Reshaping a minibinder against a Halalkalicoccus DUF7344 protein

An aspartate held by two binder arginines marks this site on the target, a DUF7344 domain-containing protein from Halalkalicoccus. Beside it lies a nonpolar patch of valine and alanines, covered by the two helices of a 66-residue minibinder. All structures and effects here are computed predictions, plausible but untested by experiment.

The target sequence is MSERSAPLDADGPNPDQHPASAPLDRVFDILATEYRRQVVVRLDRETGTLPFETLVTSVTAMRTGLEPAALEETDREPTRIALYHSHLPKLVDTGVVEFDRETGTVAPGPRLDVVAASLEAVEKLHAS

The starting binder is SFKAIYEMYILIKEALERIFKRRVKRAIKEGKGVEEKIKKAGERDPRALEILEEWFIEALKAEANQ

The two are predicted to dock like this:
């Protein structure tokens, strides 16, 4: 089922933004939320596993502009909740991320690279 | 449209190539574990291209059904 309300659709005219089951609609849905974009950017650099708490710290630093060493638990808690309960489940379900809850680790999934490339392609269109 | 789908496919494919090159450059700059990091990056590149091609075919099929 395609989604008409994807946030990327709100930024301007695109004749191919019709709600259909196209792969671009799936990419737009994945990339619609800043949290998910930040996770994709952070994991794009990884070739193996990363502790979930390291991901939380990295995304929190991106969002606050603070150095990782300056972050307090009150800075990280909103990110942890959002990633654990909402955004990582979505990224896992779509094959973008792998999350091992028993070990508390995350890794790039099979689709991470294509989604990261899609993000870069979209950003390049906006910069031109 | 078929043209728009193809143009997006080309842009994404070019972005995948840039991502791979950046990973190689990063591994070289870091100077430790370079061979292993490049090997892992090389294993991901063919898999990512396969997924992109599958997405492209799916998009063409969806467009043809409209």
């Amino acid at each position: 089922m395609s989604e008409r309300s994807a946030p990327l659709d709100a930024d301007g005219p695109n004749p191919d933004q019709h709600p259909a089951s196209a792969p671009l609609d799936r990419v737009f849905d994945i990339l619609a939320t800043e949290y998910r974009r930040q996770v994709v950017v952070r994991l794009d650099r990884e070739t193996g596993t990363l502790p979930f708490e390291t991901l939380v710290t990295s995304v929190t630093a991106m969002r606050t502009g603070l150095e990782p060493a300056a972050l307090e638990e009150t800075d990280r808690e909103p990110t942890r909740i959002a990633l654990y309960h909402s955004h990582l489940p979505k990224l896992v379900d779509t094959g973008v991320v792998e999350f091992d809850r028993e070990t508390g680790t995350v890794a790039p999934g099979p689709r991470l690279d294509v989604v990261a490339a899609s993000l870069e392609a979209v950003e390049k269109l906006h910069a031109s | 449209s078929f043209k728009a789908i193809y143009e997006m496919y080309i842009l994404i494919k070019e972005a995948l190539e840039r991502i791979f090159k950046r990973r190689v450059k990063r591994a070289i700059k870091e100077g430790k574990g370079v061979e292993e990091k490049i090997k892992k990056a090389g294993e991901r590149d063919p898999r990512a291209l396969e997924i992109l091609e599958e997405w492209f075919i799916e998009a063409l099929k969806a467009e043809a059904n409209q």

Each mutant is compared with the template, meaning the best design so far. Changes are always in the binder.

Is the R18M, L52T mutant predicted to bind worse than the template? Yes, far worse. On helix 1, R18 forms a salt bridge with target E120, and on helix 2, L52 rests on target V114. The changes remove a charge and make a nonpolar contact more polar, and no reliable bound arrangement emerges. Either could be responsible.

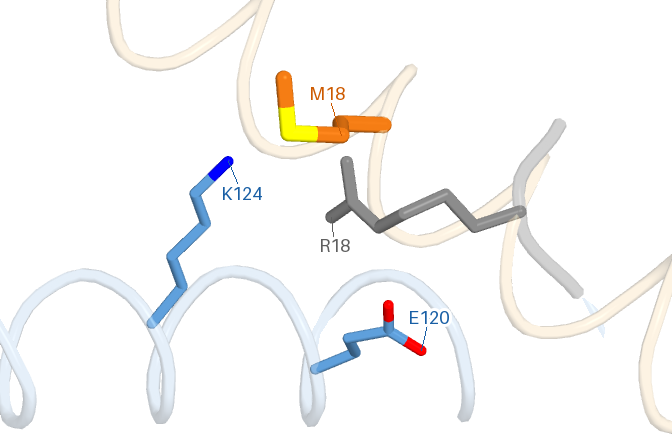
R18M beside target E120 and K124, with the old side chain gray, the new one orange and target residues blue. Dashes in these pictures mark polar contacts in a single prediction; the text goes by what most predictions agree on, which may be fewer bonds.

Is the modelled effect of A4N with E58N on affinity positive, negative or null? Strongly negative. Binder A4 has no lasting contact, while E58 lies against target P23. The mutant cannot be placed with confidence, and these sparse contacts do not explain why.

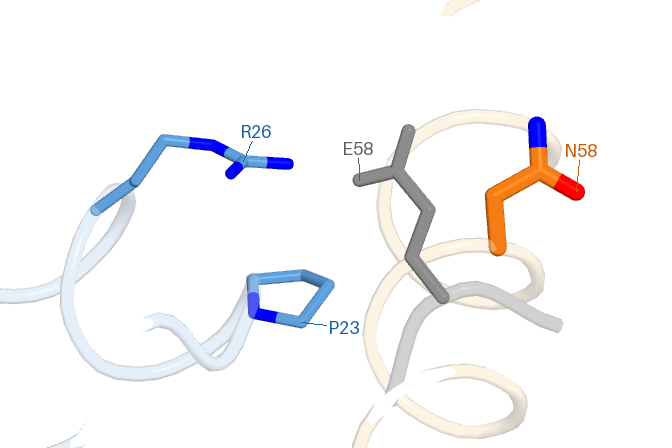
E58N with target P23 and R26.

Would swapping the template for the A15G, I19F mutant improve predicted binding? No, it is a large setback, with no dependable pose. Binder A15 and I19 sit over target A116, A117 and E120. Glycine may loosen helix 1, and phenylalanine may crowd this close fit.

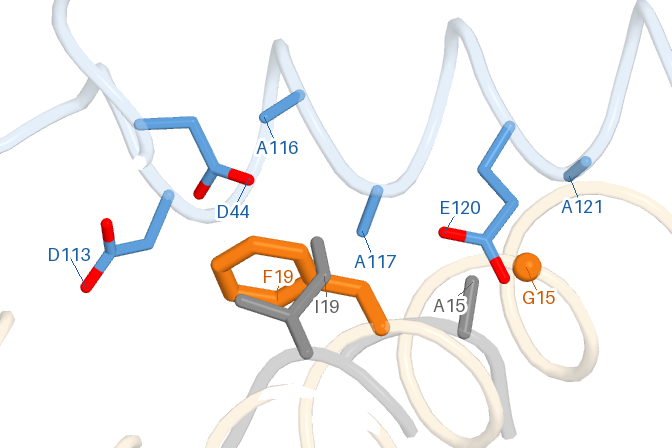
I19F and A15G near target A116, A117 and E120.

Is the A4E, I12A, A15S, I19V mutant expected to bind more weakly? Yes, much more weakly, and its placement is uncertain. Binder I12, A15 and I19 all meet target A117. Trimming both isoleucines and adding a hydroxyl between them plausibly erodes that nonpolar packing.

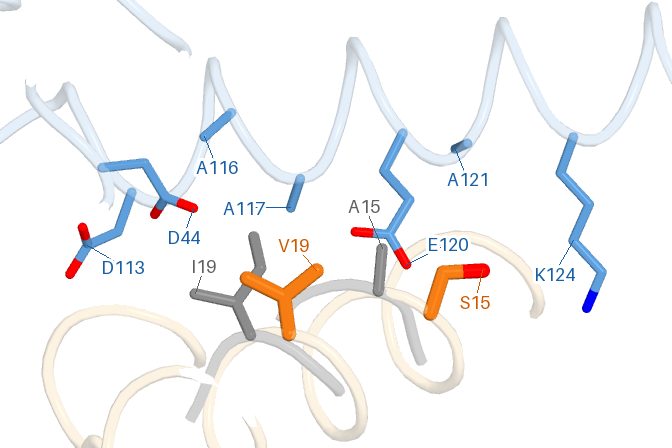
I19V and A15S near target A116, A117 and E120.

Do M8A and A41L raise predicted affinity, lower it or leave it alone? They lower it sharply. Binder M8 only grazes target L24 and L125, and A41 has no steady partner. No convincing complex forms, which such light contacts leave unexplained.

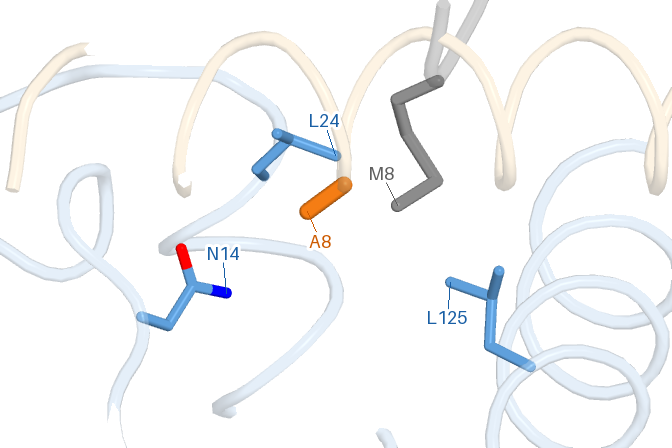
M8A with target N14, L24 and L125.

Would adopting I12V, R26H, A48P and E58W improve modelled binding? No, it is a major step back. The new W58 lies on target A22 and P23, but the binder shifts. Its R22 and R44 lose their salt bridges to target E120 and D113 respectively, and its L52 leaves target V114. Proline may distort helix 2, though its effect is not isolated.

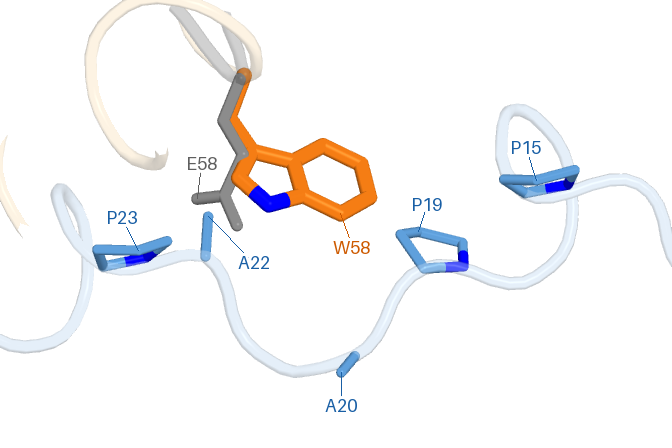
E58W with target A20, A22 and P23.

Is the L11M, I19K, A59E, A62E mutant predicted to bind worse? No, it is better, and it becomes the template. Where isoleucine covered target A116 and A117, K19 forms a salt bridge with target D44 and leans on D113, while binder R23 gives up its own bridge to D44. Binder M11 adds target A121 to its contact with L125. On helix 2, E59 hydrogen-bonds to the backbone of target L24, and E62 reaches target A22. Lysine seems suited to its acidic surroundings, but the credit belongs to the set.

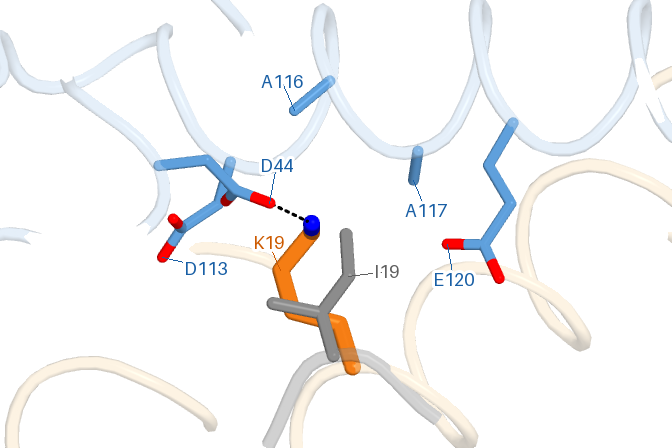
I19K among target D44, D113, A116, A117 and E120.

Is the computed effect of A15R with W55I positive, negative or null? About null, so the template stays. Binder R15 extends to target A121 and K124, bringing like charges together, and I55 keeps target P23 but trades V27 and V114 for L24. Binder K19 replaces R18 as a partner of target E120. Gains and losses may cancel.

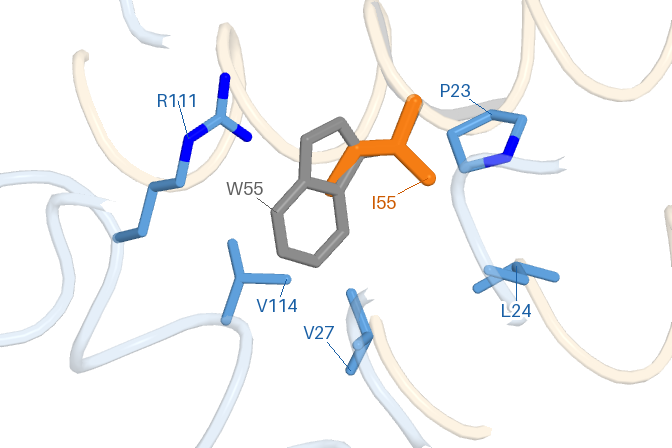
W55I with target P23, L24, V27 and V114.

Would switching to F2S with R18E improve predicted binding? No, it is a lateral move and is not kept. Position 2 has no steady contact either way. Binder position 18 loses both its bridge to target E120 and its closeness to the like-charged target K124. Binder K19 pairs with E120 instead, which may compensate.

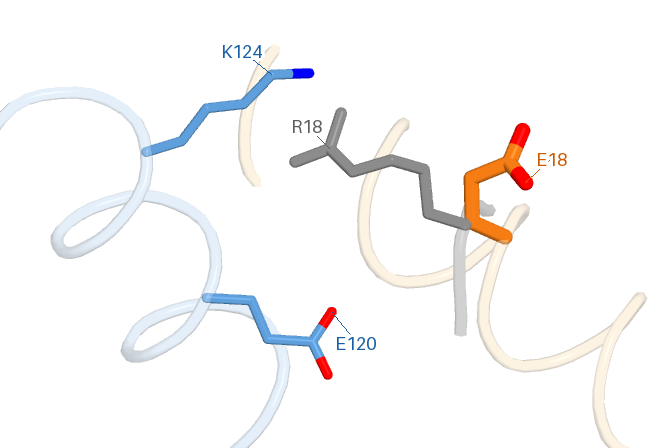
R18E with target E120 and K124.

Is the L16I, K19F, R22Q, R23F mutant expected to bind worse? Yes, far worse, with no trustworthy pose. Binder K19, R22 and R23 bridge to target D44, E120 and D113 respectively, and removing all three charges probably leaves this acidic patch poorly matched. Isoleucine may also fit differently from leucine against target V114 and A117.

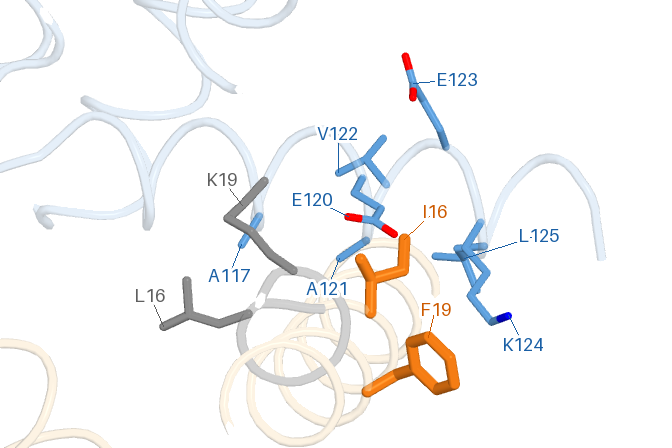
K19F and L16I with target A117, E120, A121 and K124.

Which way do A15V, K19L, R23E and E59A move predicted affinity, if at all? Steeply down, leaving the docking uncertain. Leucine cannot pair with target D44, glutamate would likely repel target D113, and alanine lacks the side chain to hydrogen-bond with target L24. Any of these could contribute.

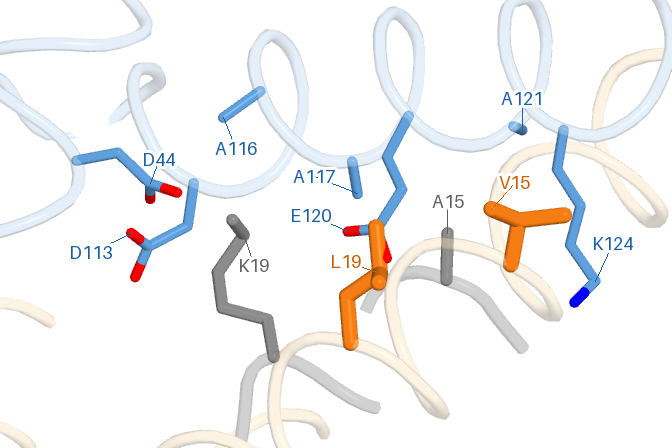
K19L and A15V near target D44, D113, A117 and E120.

Would the R18K, K19N, E58V, E62M mutant improve on the template in the model? No, it is a large setback. Binder K18, V58 and M62 keep their predecessors' partners. The shorter, neutral N19 hydrogen-bonds to target E120 and drops the bridge to target D44. Yet binder R22 and R23 both pick up D44, so the contacts do not account for so large a fall.

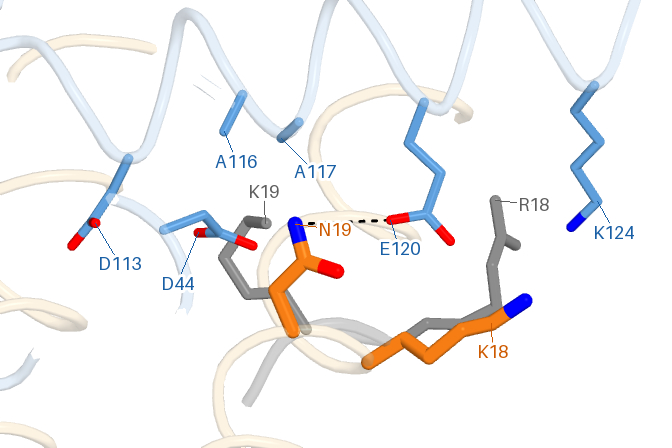
K19N and R18K with target D44, E120 and K124.

Is the A48V, I51V, E58R, E62T mutant a weaker predicted binder? Yes, much weaker, with no clear placement. Binder I51 nestles against target P110, R111 and V114, and A48 skims target D113 and V114. Shrinking one and enlarging the other may spoil that fit, although the changes facing target A22 and P23 could matter too.

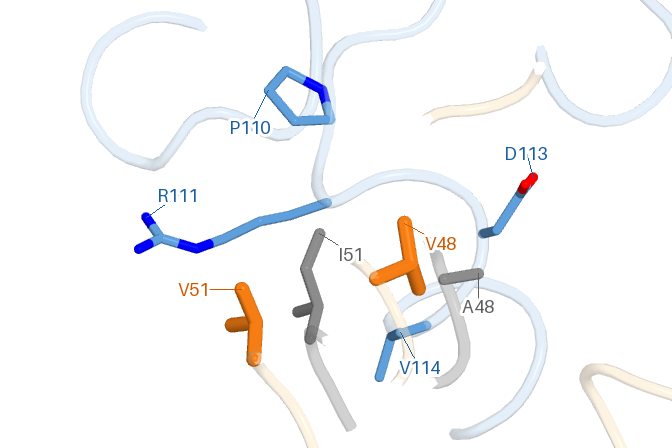
I51V and A48V with target P110, R111, D113 and V114.

Is the expected effect of R18Q with K40R positive, negative or null? Essentially null, and the template stands. Either side chain at binder position 40 only brushes target T47. Binder Q18 lets go of target E120 and K19 again steps in, suggesting that R18 is dispensable when this lysine is present.

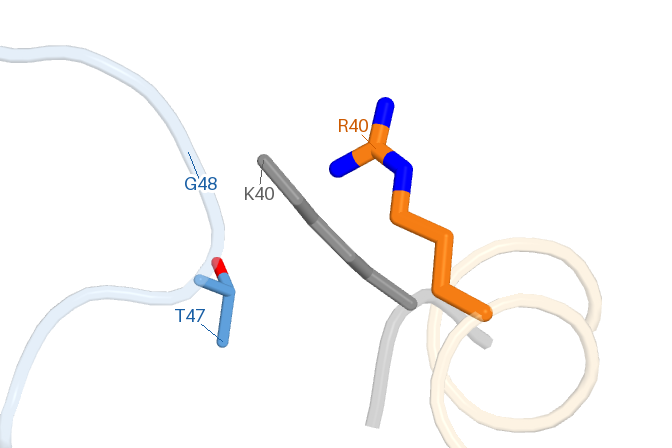
K40R with target T47 and G48.

Would taking up M8L and D45F improve predicted binding? Yes, it is an improvement, and both carry forward. Binder L8 settles onto target L24, which methionine only grazed. Binder F45 makes no steady contact, but it removes a negative charge close to target D113, and binder R23 regains its bridge to target D44. Snugger packing, relieved repulsion or both could explain the gain.

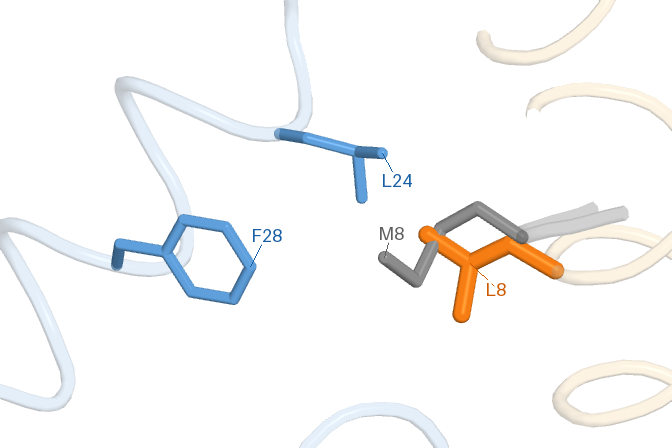
M8L with target L24 and F28.

Is the K19L, R44I, E58D, E62K mutant modelled to bind worse than this template? Yes, far worse. The changes remove salt bridges from binder K19 to target D44 and E120, from binder R44 to target D113, and from binder E58 to target R26. Binder W55 and E59 also lose target P23 and L24 respectively, suggesting that the end of helix 2 loosens.

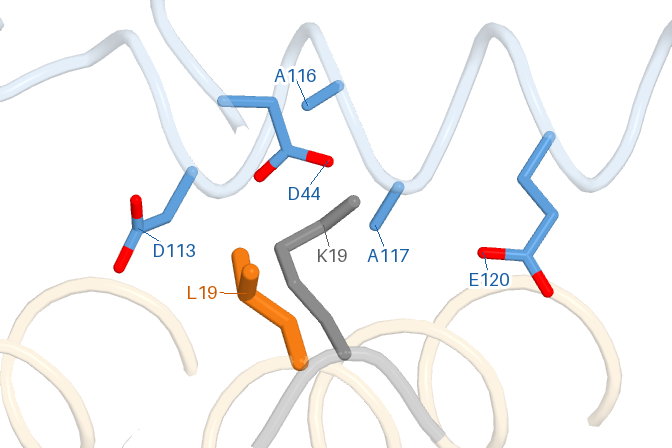
K19L among target D44, D113, A117 and E120.

Do R44Q and E62D help predicted affinity, hurt it or neither? They hurt it. Binder R44 pairs with target D113, hydrogen-bonds to the backbone of target E46 and lies on P108, whereas glutamine scarcely reaches D113. The shorter binder D62 likewise just brushes target A22. Arginine's reach and charge probably matter, though the two changes are not separated.

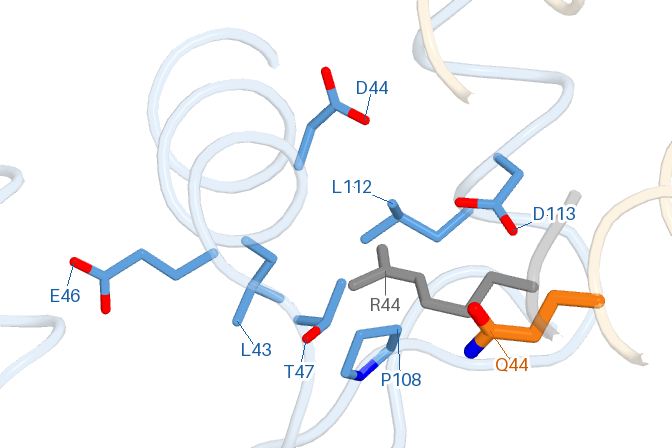
R44Q with target E46, P108 and D113.

Would trading the template for L8V with L16M improve computed binding? No, it is a setback. Binder V8 still meets target L24, while M16 keeps target V114 and A117 but loses D113. Leucine's shape may fit better at either place, though the contacts differ little.

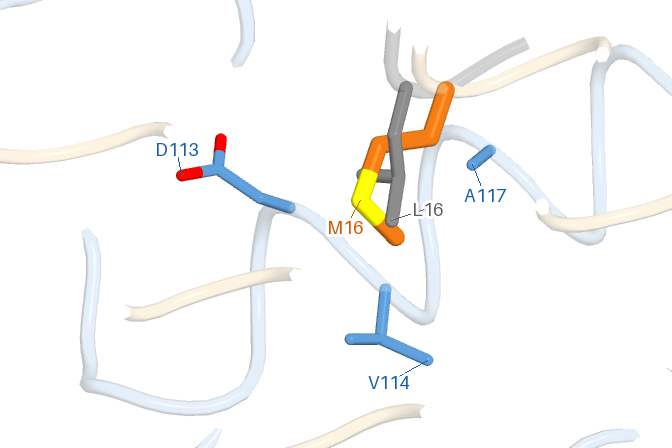
L16M with target D113, V114 and A117.

Is the L16F, A48L, L52F, E58N mutant predicted to bind worse? Yes, far worse, and no credible pose remains. Binder positions 16, 48 and 52 surround target V114, so enlarging all three probably overfills the space. Asparagine also forfeits the salt bridge to target R26.

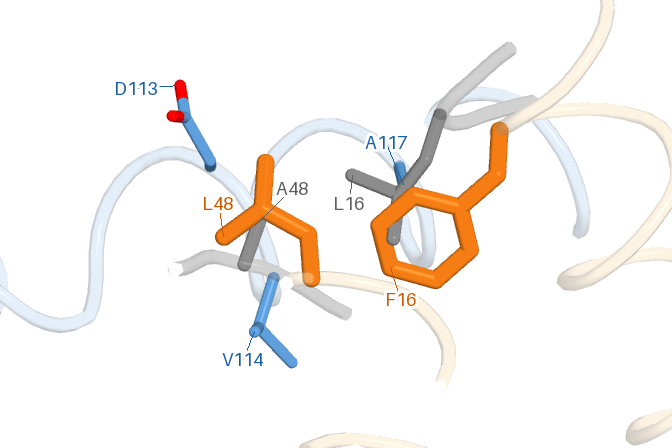
L16F and A48L with target D113, V114 and A117.

The best design overall carries M8L, L11M, I19K, D45F, A59E and A62E, and is predicted to bind far better than the start.

Its sequence is SFKAIYELYIMIKEALERKFKRRVKRAIKEGKGVEEKIKKAGERFPRALEILEEWFIEELKEEANQ

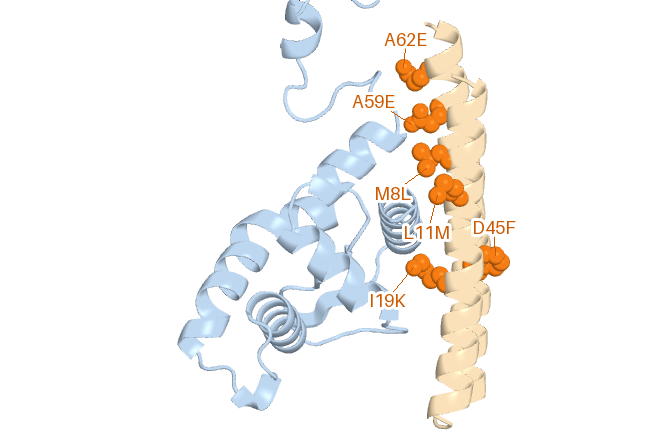
The whole final complex, with the target pale blue, the binder pale orange and side chains that differ from the start as orange spheres.

What does this target want from a binder? The predictions favor a closely fitted nonpolar center, with binder I12, L16, I51 and L52 over target V114 and A117. Around it they favor long, positive side chains at binder positions 19, 22, 23 and 44, facing target D44, D113 and E120. At the edges, the favored design sets L8 on target L24, M11 on target A121 and L125, and glutamates at 58, 59 and 62 along target A22 to R26. Binder position 18 appears tolerant once K19 is present.

The predictions argue against stripping the positive cluster, crowding target V114, or putting glycine or proline into the contacting helices, and possibly against an acid near target D113. Since every mutant combines changes, each of these preferences is an inference.